Antibody Fv variants against a HEAT repeat protein

The target was a HEAT repeat domain-containing protein from Actinomycetes.

Target sequence: MSEVLHRLLLDGRDTFVTQETAEALLGRWDVLGLRMVLAALASADDDTGDHLDAAILNVCGQSEEDGERLTALCSALTSDEDDAVSGEARRILGPLR

Starting Fv, with VH and VL each numbered sequentially: VH: QVQLQESGPGLVKPSETLSLTCTVSGFSVTDHLVHWVRQAPGKGLEWLGVIDHEGNAVYNTPFTSRLTISVDTSKNQFSLKLSSVTAADTAVYYCARSTRLVIDHWGQGTLVTVSS VL: EIVLTQSPDFQSVTPKEKVTITCRASQSASDTLHWYQQKPDQSPKLLIKHVSTLESGIPSRFSGSGSGTDFTLTINSLEAEDAATYYCQQHSLFKYTFGQGTKLEIK

Predicted complex (target, then binder):
């Protein structure tokens, strides 16, 4: 299951599939879904990575409450054992509070 | 060749709406976020907001009540509307592209003067 | 909200000298700090991304360093065309902030 989702997140041929898959995973509002998107970001080329970033922007921009929920999930992943995941978490979150 | 070009009226009356268009080429509008940034004469850069190709936008907090950023992907165009303008909104307005959240290309900018 | 404070606001500089510009973040920053150059009557240009990575086409006399709240742009052996205003910039959750700028002028 996660292998299929990983391939859909990195579909360089159809960026609509990439972004829609990421938005669906982010809609779970849990660490697992966000972790899968960040892992894909770590291996994405720039075009695919920008679509994944846009999916995160969509979640962050819906409300102040949603931005705060995303901040909490990102913060949890800044200490992830996979440096690629924690690095992407820090890239999105930015300054630590 | 990545290009962004701002266009719109150079003069806007106080209390009216400032409306600008950014026409892009050399990259797909679906692949990058687009930003609006302004610079009052002799002053620093002020970020206004960012938008994706689906119309999802994030705005700088002071502008959330007056600013709308939009996109028309069929025309490769992004738009900015700033309502209820005053002299404090006189600035050069830039559109800019980002890659992986880093602004890496800027338009030439267009001066908008708010004057009676 | 993160505030970026640059120092100095302006500096008169001599060609071939080393120039250092600082940027202080009001809160500890990750590597999401970038530097832009704006020459008179021109658009800003990306100079350095992620603290220390030179953008393609930027001369090697430019370098960036720092961590936490303190970041530095260095011009090693200044050239006349480096007279410009320099901005540090950071983003957090898609909100972007610029420092107030540092203007370099040639003596």

All structures and binding outcomes here were computed predictions, not experimental measurements.

1. The VL A29→L variant showed improved predicted binding and became the incumbent. In CDR-L1, the alanine had only grazed target P95, whereas the leucine lay against it. VL Q90 lost its contact with that proline, but VL S30 gained a main-chain hydrogen bond with target G94 and contact with target L96, and VL T32 met target G94. The larger aliphatic side chain probably seated CDR-L1 more snugly along this target loop.

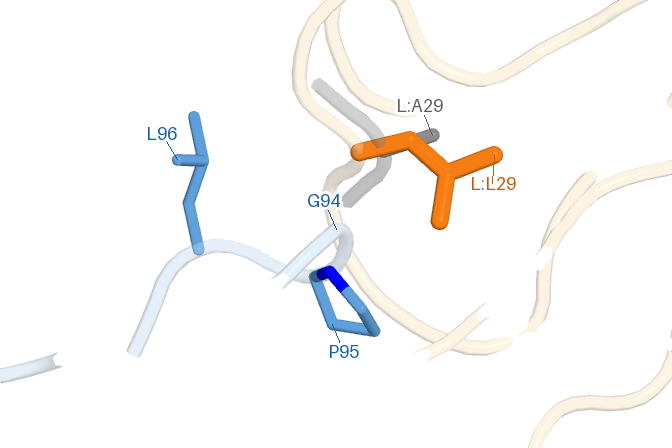
VL A29→L beside target G94, P95 and L96, with the old side chain in gray, the new one in orange and target residues in blue. The close-ups each come from a single predicted structure, whose polar contacts are dashed; the description keeps to bonds found in a majority of the models.

2. With VL F94→T in place, the target was predicted to be engaged about as well as by the incumbent, which stayed. The CDR-L3 phenylalanine had covered target D53, I56, L57 and C60, of which threonine reached only C60. Meanwhile VH D52 gained hydrogen bonds to target Q19 and N58, which may have offset the lost packing.

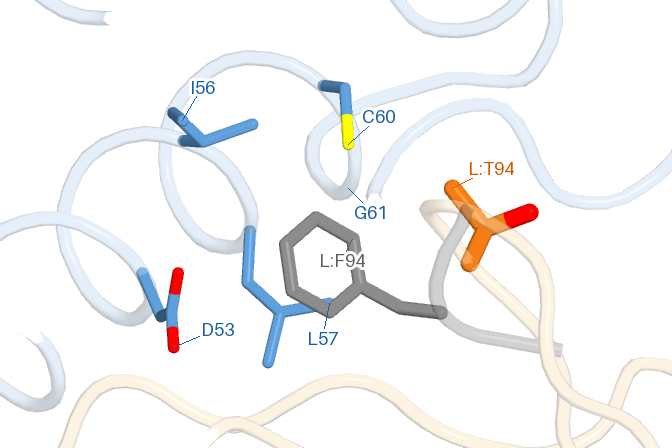
VL F94→T with target D53, I56, L57, C60 and G61.

3. On this round's prediction, VH R100→L with VL L93→Y would make binding far weaker, and neither was kept. VH R100, in CDR-H3, had formed salt bridges with target D53 and E88. VL L93, in CDR-L3, had rested against target I92 and paired its backbone with target I92 and L93. The variant could not be placed reliably, so its contacts were unknown. Lost charge and added bulk were both plausible causes.

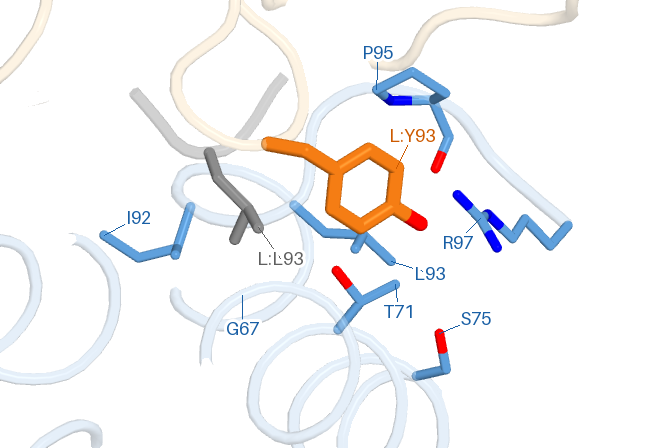
VL L93→Y, overlaid on the incumbent's pose, with target G67, T71, S75, I92, L93, P95 and R97.

4. When VH R100→K was assessed, the modelled binder fell far short of the incumbent. Lysine preserved the contact with target G49 and the hydrogen bonds from its backbone to target D50 and R91. It lost the contact with target D46 and the salt bridges to target D53 and E88, while remaining near the like-charged target R91. Positive charge alone was evidently insufficient, probably because bridging these carboxylates needed the reach and breadth of arginine's guanidinium group.

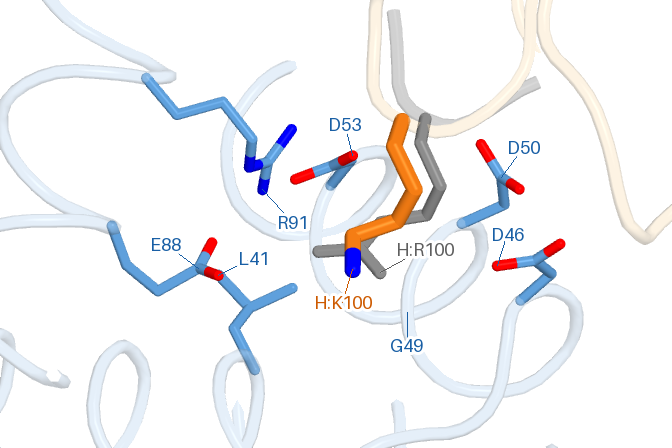
VH R100→K among target L41, D46, G49, D50, D53, E88 and R91.

5. With VH E54→N and VL L93→G, predicted affinity probably sank below the incumbent's, and both were dropped. In CDR-H2, asparagine removed a negative charge near target E23 and just brushed target Q19. The glycine gave up the leucine's packing and backbone pairing, barely reaching target R91 and I92. VH R100 also lost its salt bridge to target E88. This round alone could not apportion the loss between the changes.

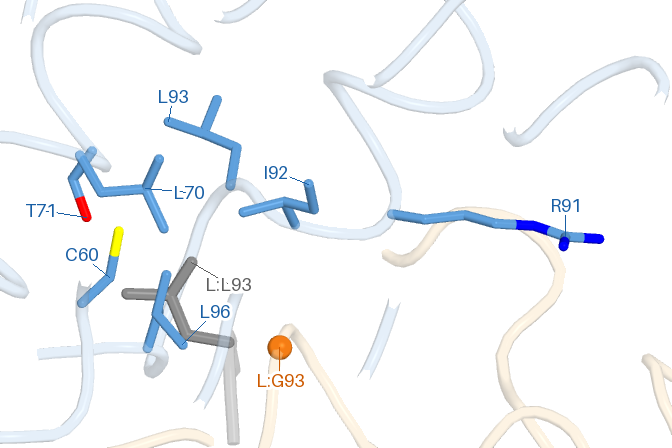
VL L93→G with target C60, L70, T71, R91, I92, L93 and L96.

6. The variant carrying only VL L93→G showed reduced predicted binding, so the leucine stayed. Glycine held the main-chain hydrogen bond with target I92, but lost the packing there and the bond with target L93. VH R100 again parted from target E88, and a new salt bridge between VL D31 and target R91 did not make up the difference. The glycine was thus harmful by itself, perhaps because a bare, flexible CDR-L3 position let the wider interface shift.

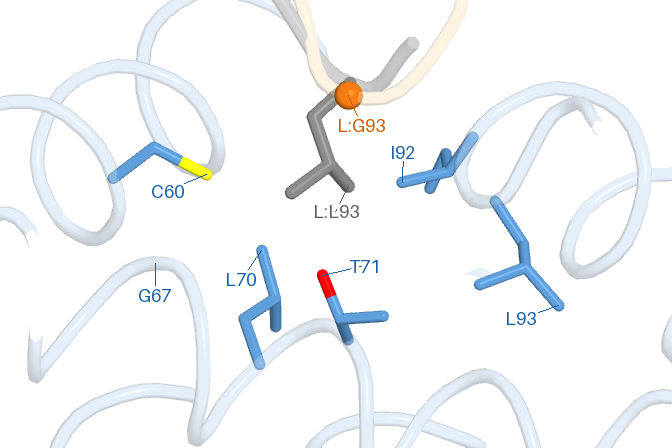
VL L93→G with target C60, G67, L70, T71, I92 and L93.

7. With VH A57→Y in place, the modelled Fv engaged the target about as well as the incumbent, and the alanine was retained. Both residues merely skimmed target L57 and G61 from CDR-H2. Contacts gained elsewhere, including a hydrogen bond from VH R100 to the backbone of target L41, brought no clear benefit.

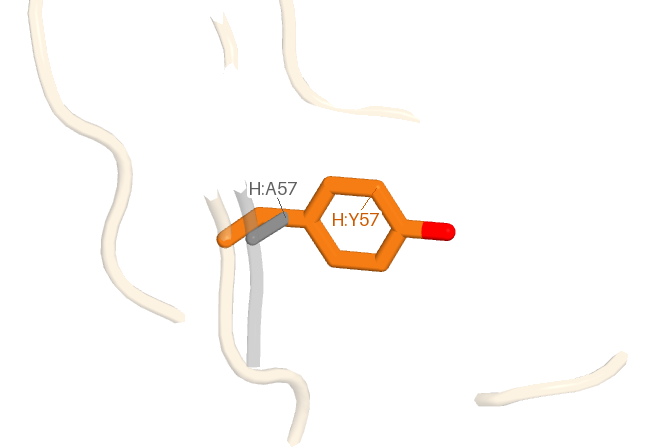
VH A57→Y, with no target residue near enough to be drawn.

8. By the next prediction, VH A57→N would leave binding essentially no different, and the incumbent stood. Asparagine made the same glancing approach to target L57 and G61. Since small, aromatic and polar residues all fared alike, this side chain probably contributed little to the interface.

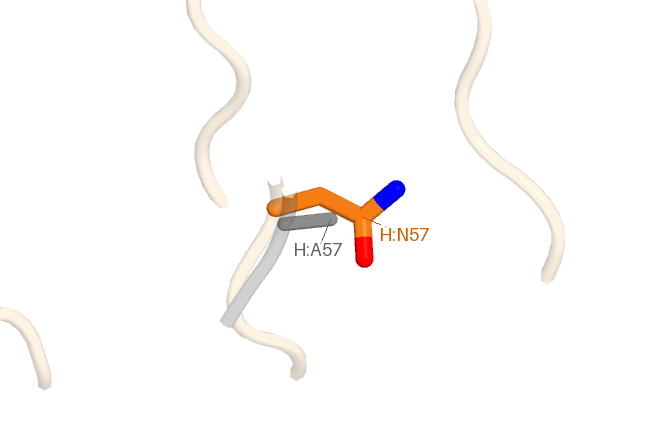
VH A57→N, with no target residue close enough to show.

9. Assessed computationally, VH R100→G underperformed the incumbent by a wide margin and was discarded. Glycine had no side chain to lie along target D46 and G49 or to bridge target D53 and E88, and no dependable bound arrangement emerged. Together with the lysine result, this suggested that the arginine anchored the complex.

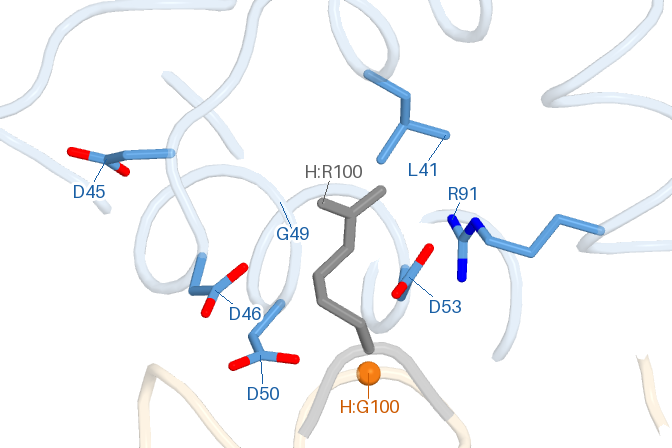
VH R100→G, overlaid on the incumbent's pose, with target L41, D45, D46, G49, D50, D53 and R91.

10. With VH T30→Y and VH H53→T, predicted affinity probably rose above the incumbent's, and both were carried forward. In CDR-H1, tyrosine kept the hydrogen bond that the threonine's backbone had made to target H51. In CDR-H2, the histidine had scarcely reached target Q19, whereas the new threonine hydrogen-bonded to it. Elsewhere, VL L93 met target G67 and VL F94 left target C60. A compact hydroxyl side chain suits a glutamine amide, making the new bond a plausible explanation, but neither change was tested alone.

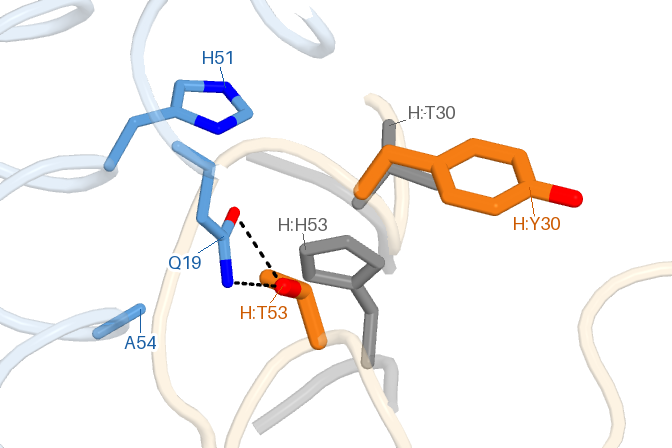
VH H53→T and VH T30→Y with target Q19, H51 and A54.

11. The VH Y30→H variant showed roughly unchanged predicted binding, and the tyrosine remained. The backbone hydrogen bond to target H51 faded to a marginal contact, suggesting that neither this bond nor the tyrosine itself was essential.

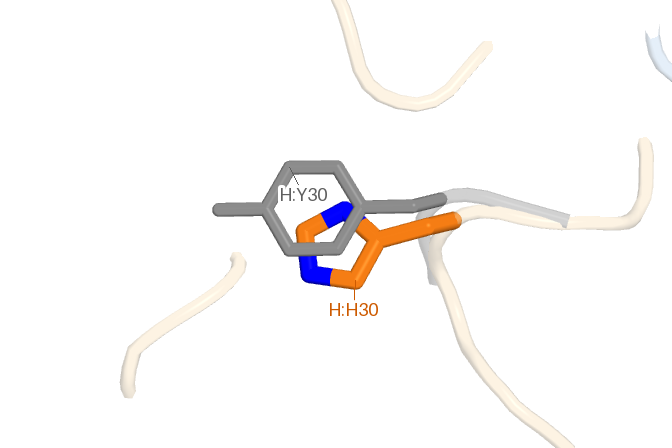
VH Y30→H, with no target residue near enough to appear.

12. With VL S30→G and VL L93→I in place, the target was predicted to be engaged less well than by the incumbent, which was kept. The serine had hydrogen-bonded to the backbone of target R90 and G94 and leaned on target R90 and L96, whereas glycine only grazed target G94 and P95. Isoleucine still touched target G67, but lost the leucine's packing against target L70, I92 and L93, along with its backbone pairing. The VH R100 salt bridge to target E88 and the VL S28 main-chain bond with target L96 also went. The missing hydroxyl, the β-branched side chain or both could have been responsible.

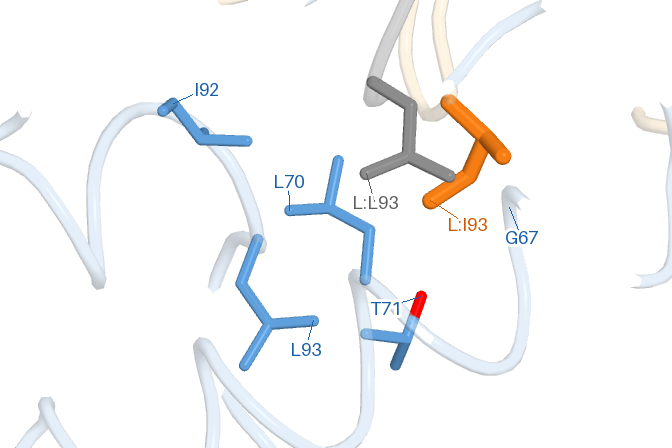
VL L93→I with target G67, L70, T71, I92 and L93.

13. On this prediction, VH Y30→E with VH L101→Q would make little difference to binding, and neither was adopted. The glutamate variant lost the backbone bond to target H51, while glutamine in CDR-H3 lay against target D53 as leucine had. Target R91 lost its hydrogen bond with the VH R100 backbone, but gained a salt bridge with VL D31 and contact with VL H50. These exchanges may have roughly cancelled.

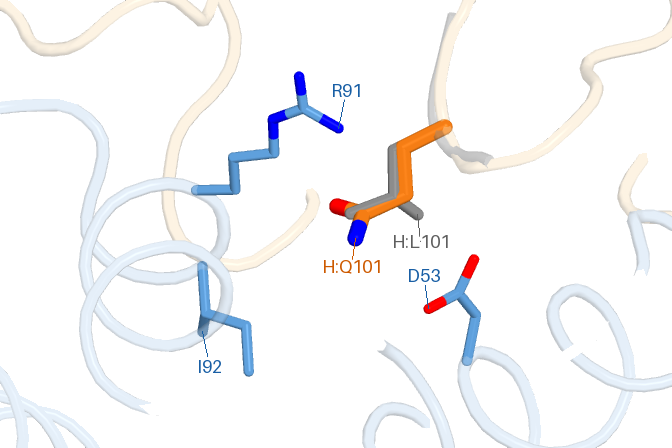
VH L101→Q with target D53, R91 and I92.

14. When VH D31→I and VH R100→N were assessed together, the binder was predicted to underperform the incumbent severely, and the pair was rejected. Isoleucine could not supply the aspartate's side-chain hydrogen bond to target H51, and asparagine was short and uncharged where arginine had bridged target D53 and E88. No trustworthy placement was obtained. Given the earlier single changes, losing the arginine probably sufficed, leaving the effect of VH D31→I unknown.

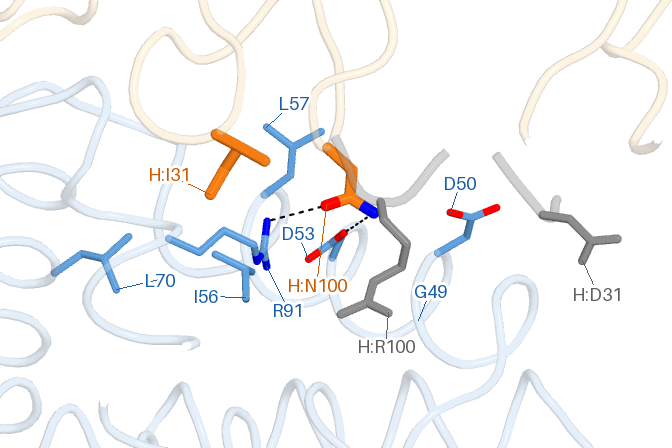
VH R100→N and VH D31→I with target G49, D50, D53, I56, L57, L70 and R91.

15. The VH D52→T variant's computed affinity probably rose above the incumbent's, and the change was kept. In CDR-H2, the aspartate had rested against target L57 and N58. Threonine held those contacts, added target A54 and hydrogen-bonded to target N58, although VL L93 slipped away from target G67. Its methyl and hydroxyl groups likely matched this partly hydrophobic, partly polar helix face better than a carboxylate did.

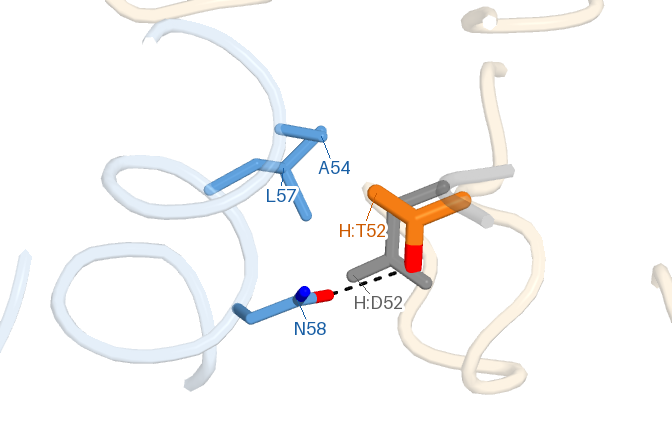
VH D52→T with target A54, L57 and N58.

The best design of the series combined VL A29→L with VH T30→Y, VH D52→T and VH H53→T. Its predicted binding ranked far above that of the starting Fv, and its interface was modelled with confidence.

Final Fv: VH: QVQLQESGPGLVKPSETLSLTCTVSGFSVYDHLVHWVRQAPGKGLEWLGVITTEGNAVYNTPFTSRLTISVDTSKNQFSLKLSSVTAADTAVYYCARSTRLVIDHWGQGTLVTVSS VL: EIVLTQSPDFQSVTPKEKVTITCRASQSLSDTLHWYQQKPDQSPKLLIKHVSTLESGIPSRFSGSGSGTDFTLTINSLEAEDAATYYCQQHSLFKYTFGQGTKLEIK

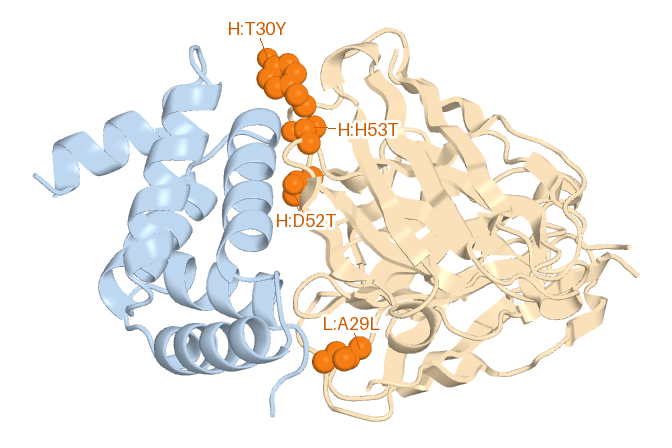
The whole final complex, with the target in pale blue, the Fv in pale orange and the side chains that differ from the start as orange spheres.

Above all, the predictions favored arginine at VH 100, bridging target D53 and E88. Every variant that replaced it fared far worse, even the one with lysine. On the VL side, they favored leucine at VL 29 against target P95, and leucine at VL 93 against target L70, I92 and L93. Serine at VL 30 belonged to the accompanying hydrogen-bond network along the target backbone, though it was never changed alone. Glycine at VL 93 was a change to avoid, while isoleucine and tyrosine there appeared only in unfavorable pairs.

In CDR-H2, the predictions favored small, neutral hydrogen-bonding residues: threonine at VH 52 against target A54, L57 and N58 and, less certainly, threonine at VH 53, which arrived with VH Y30 and whose bond to target Q19 was not evident in the final model. There was more latitude at VH 30 and VH 57, and threonine at VL 94 and glutamine at VH 101 appeared tolerable, the latter in a paired change. Overall, the models preferred a binder that held the target's acidic pair with arginine, followed its C-terminal stretch with leucines and backbone hydrogen bonds, and met the helix around target N58 with a compact, uncharged side chain.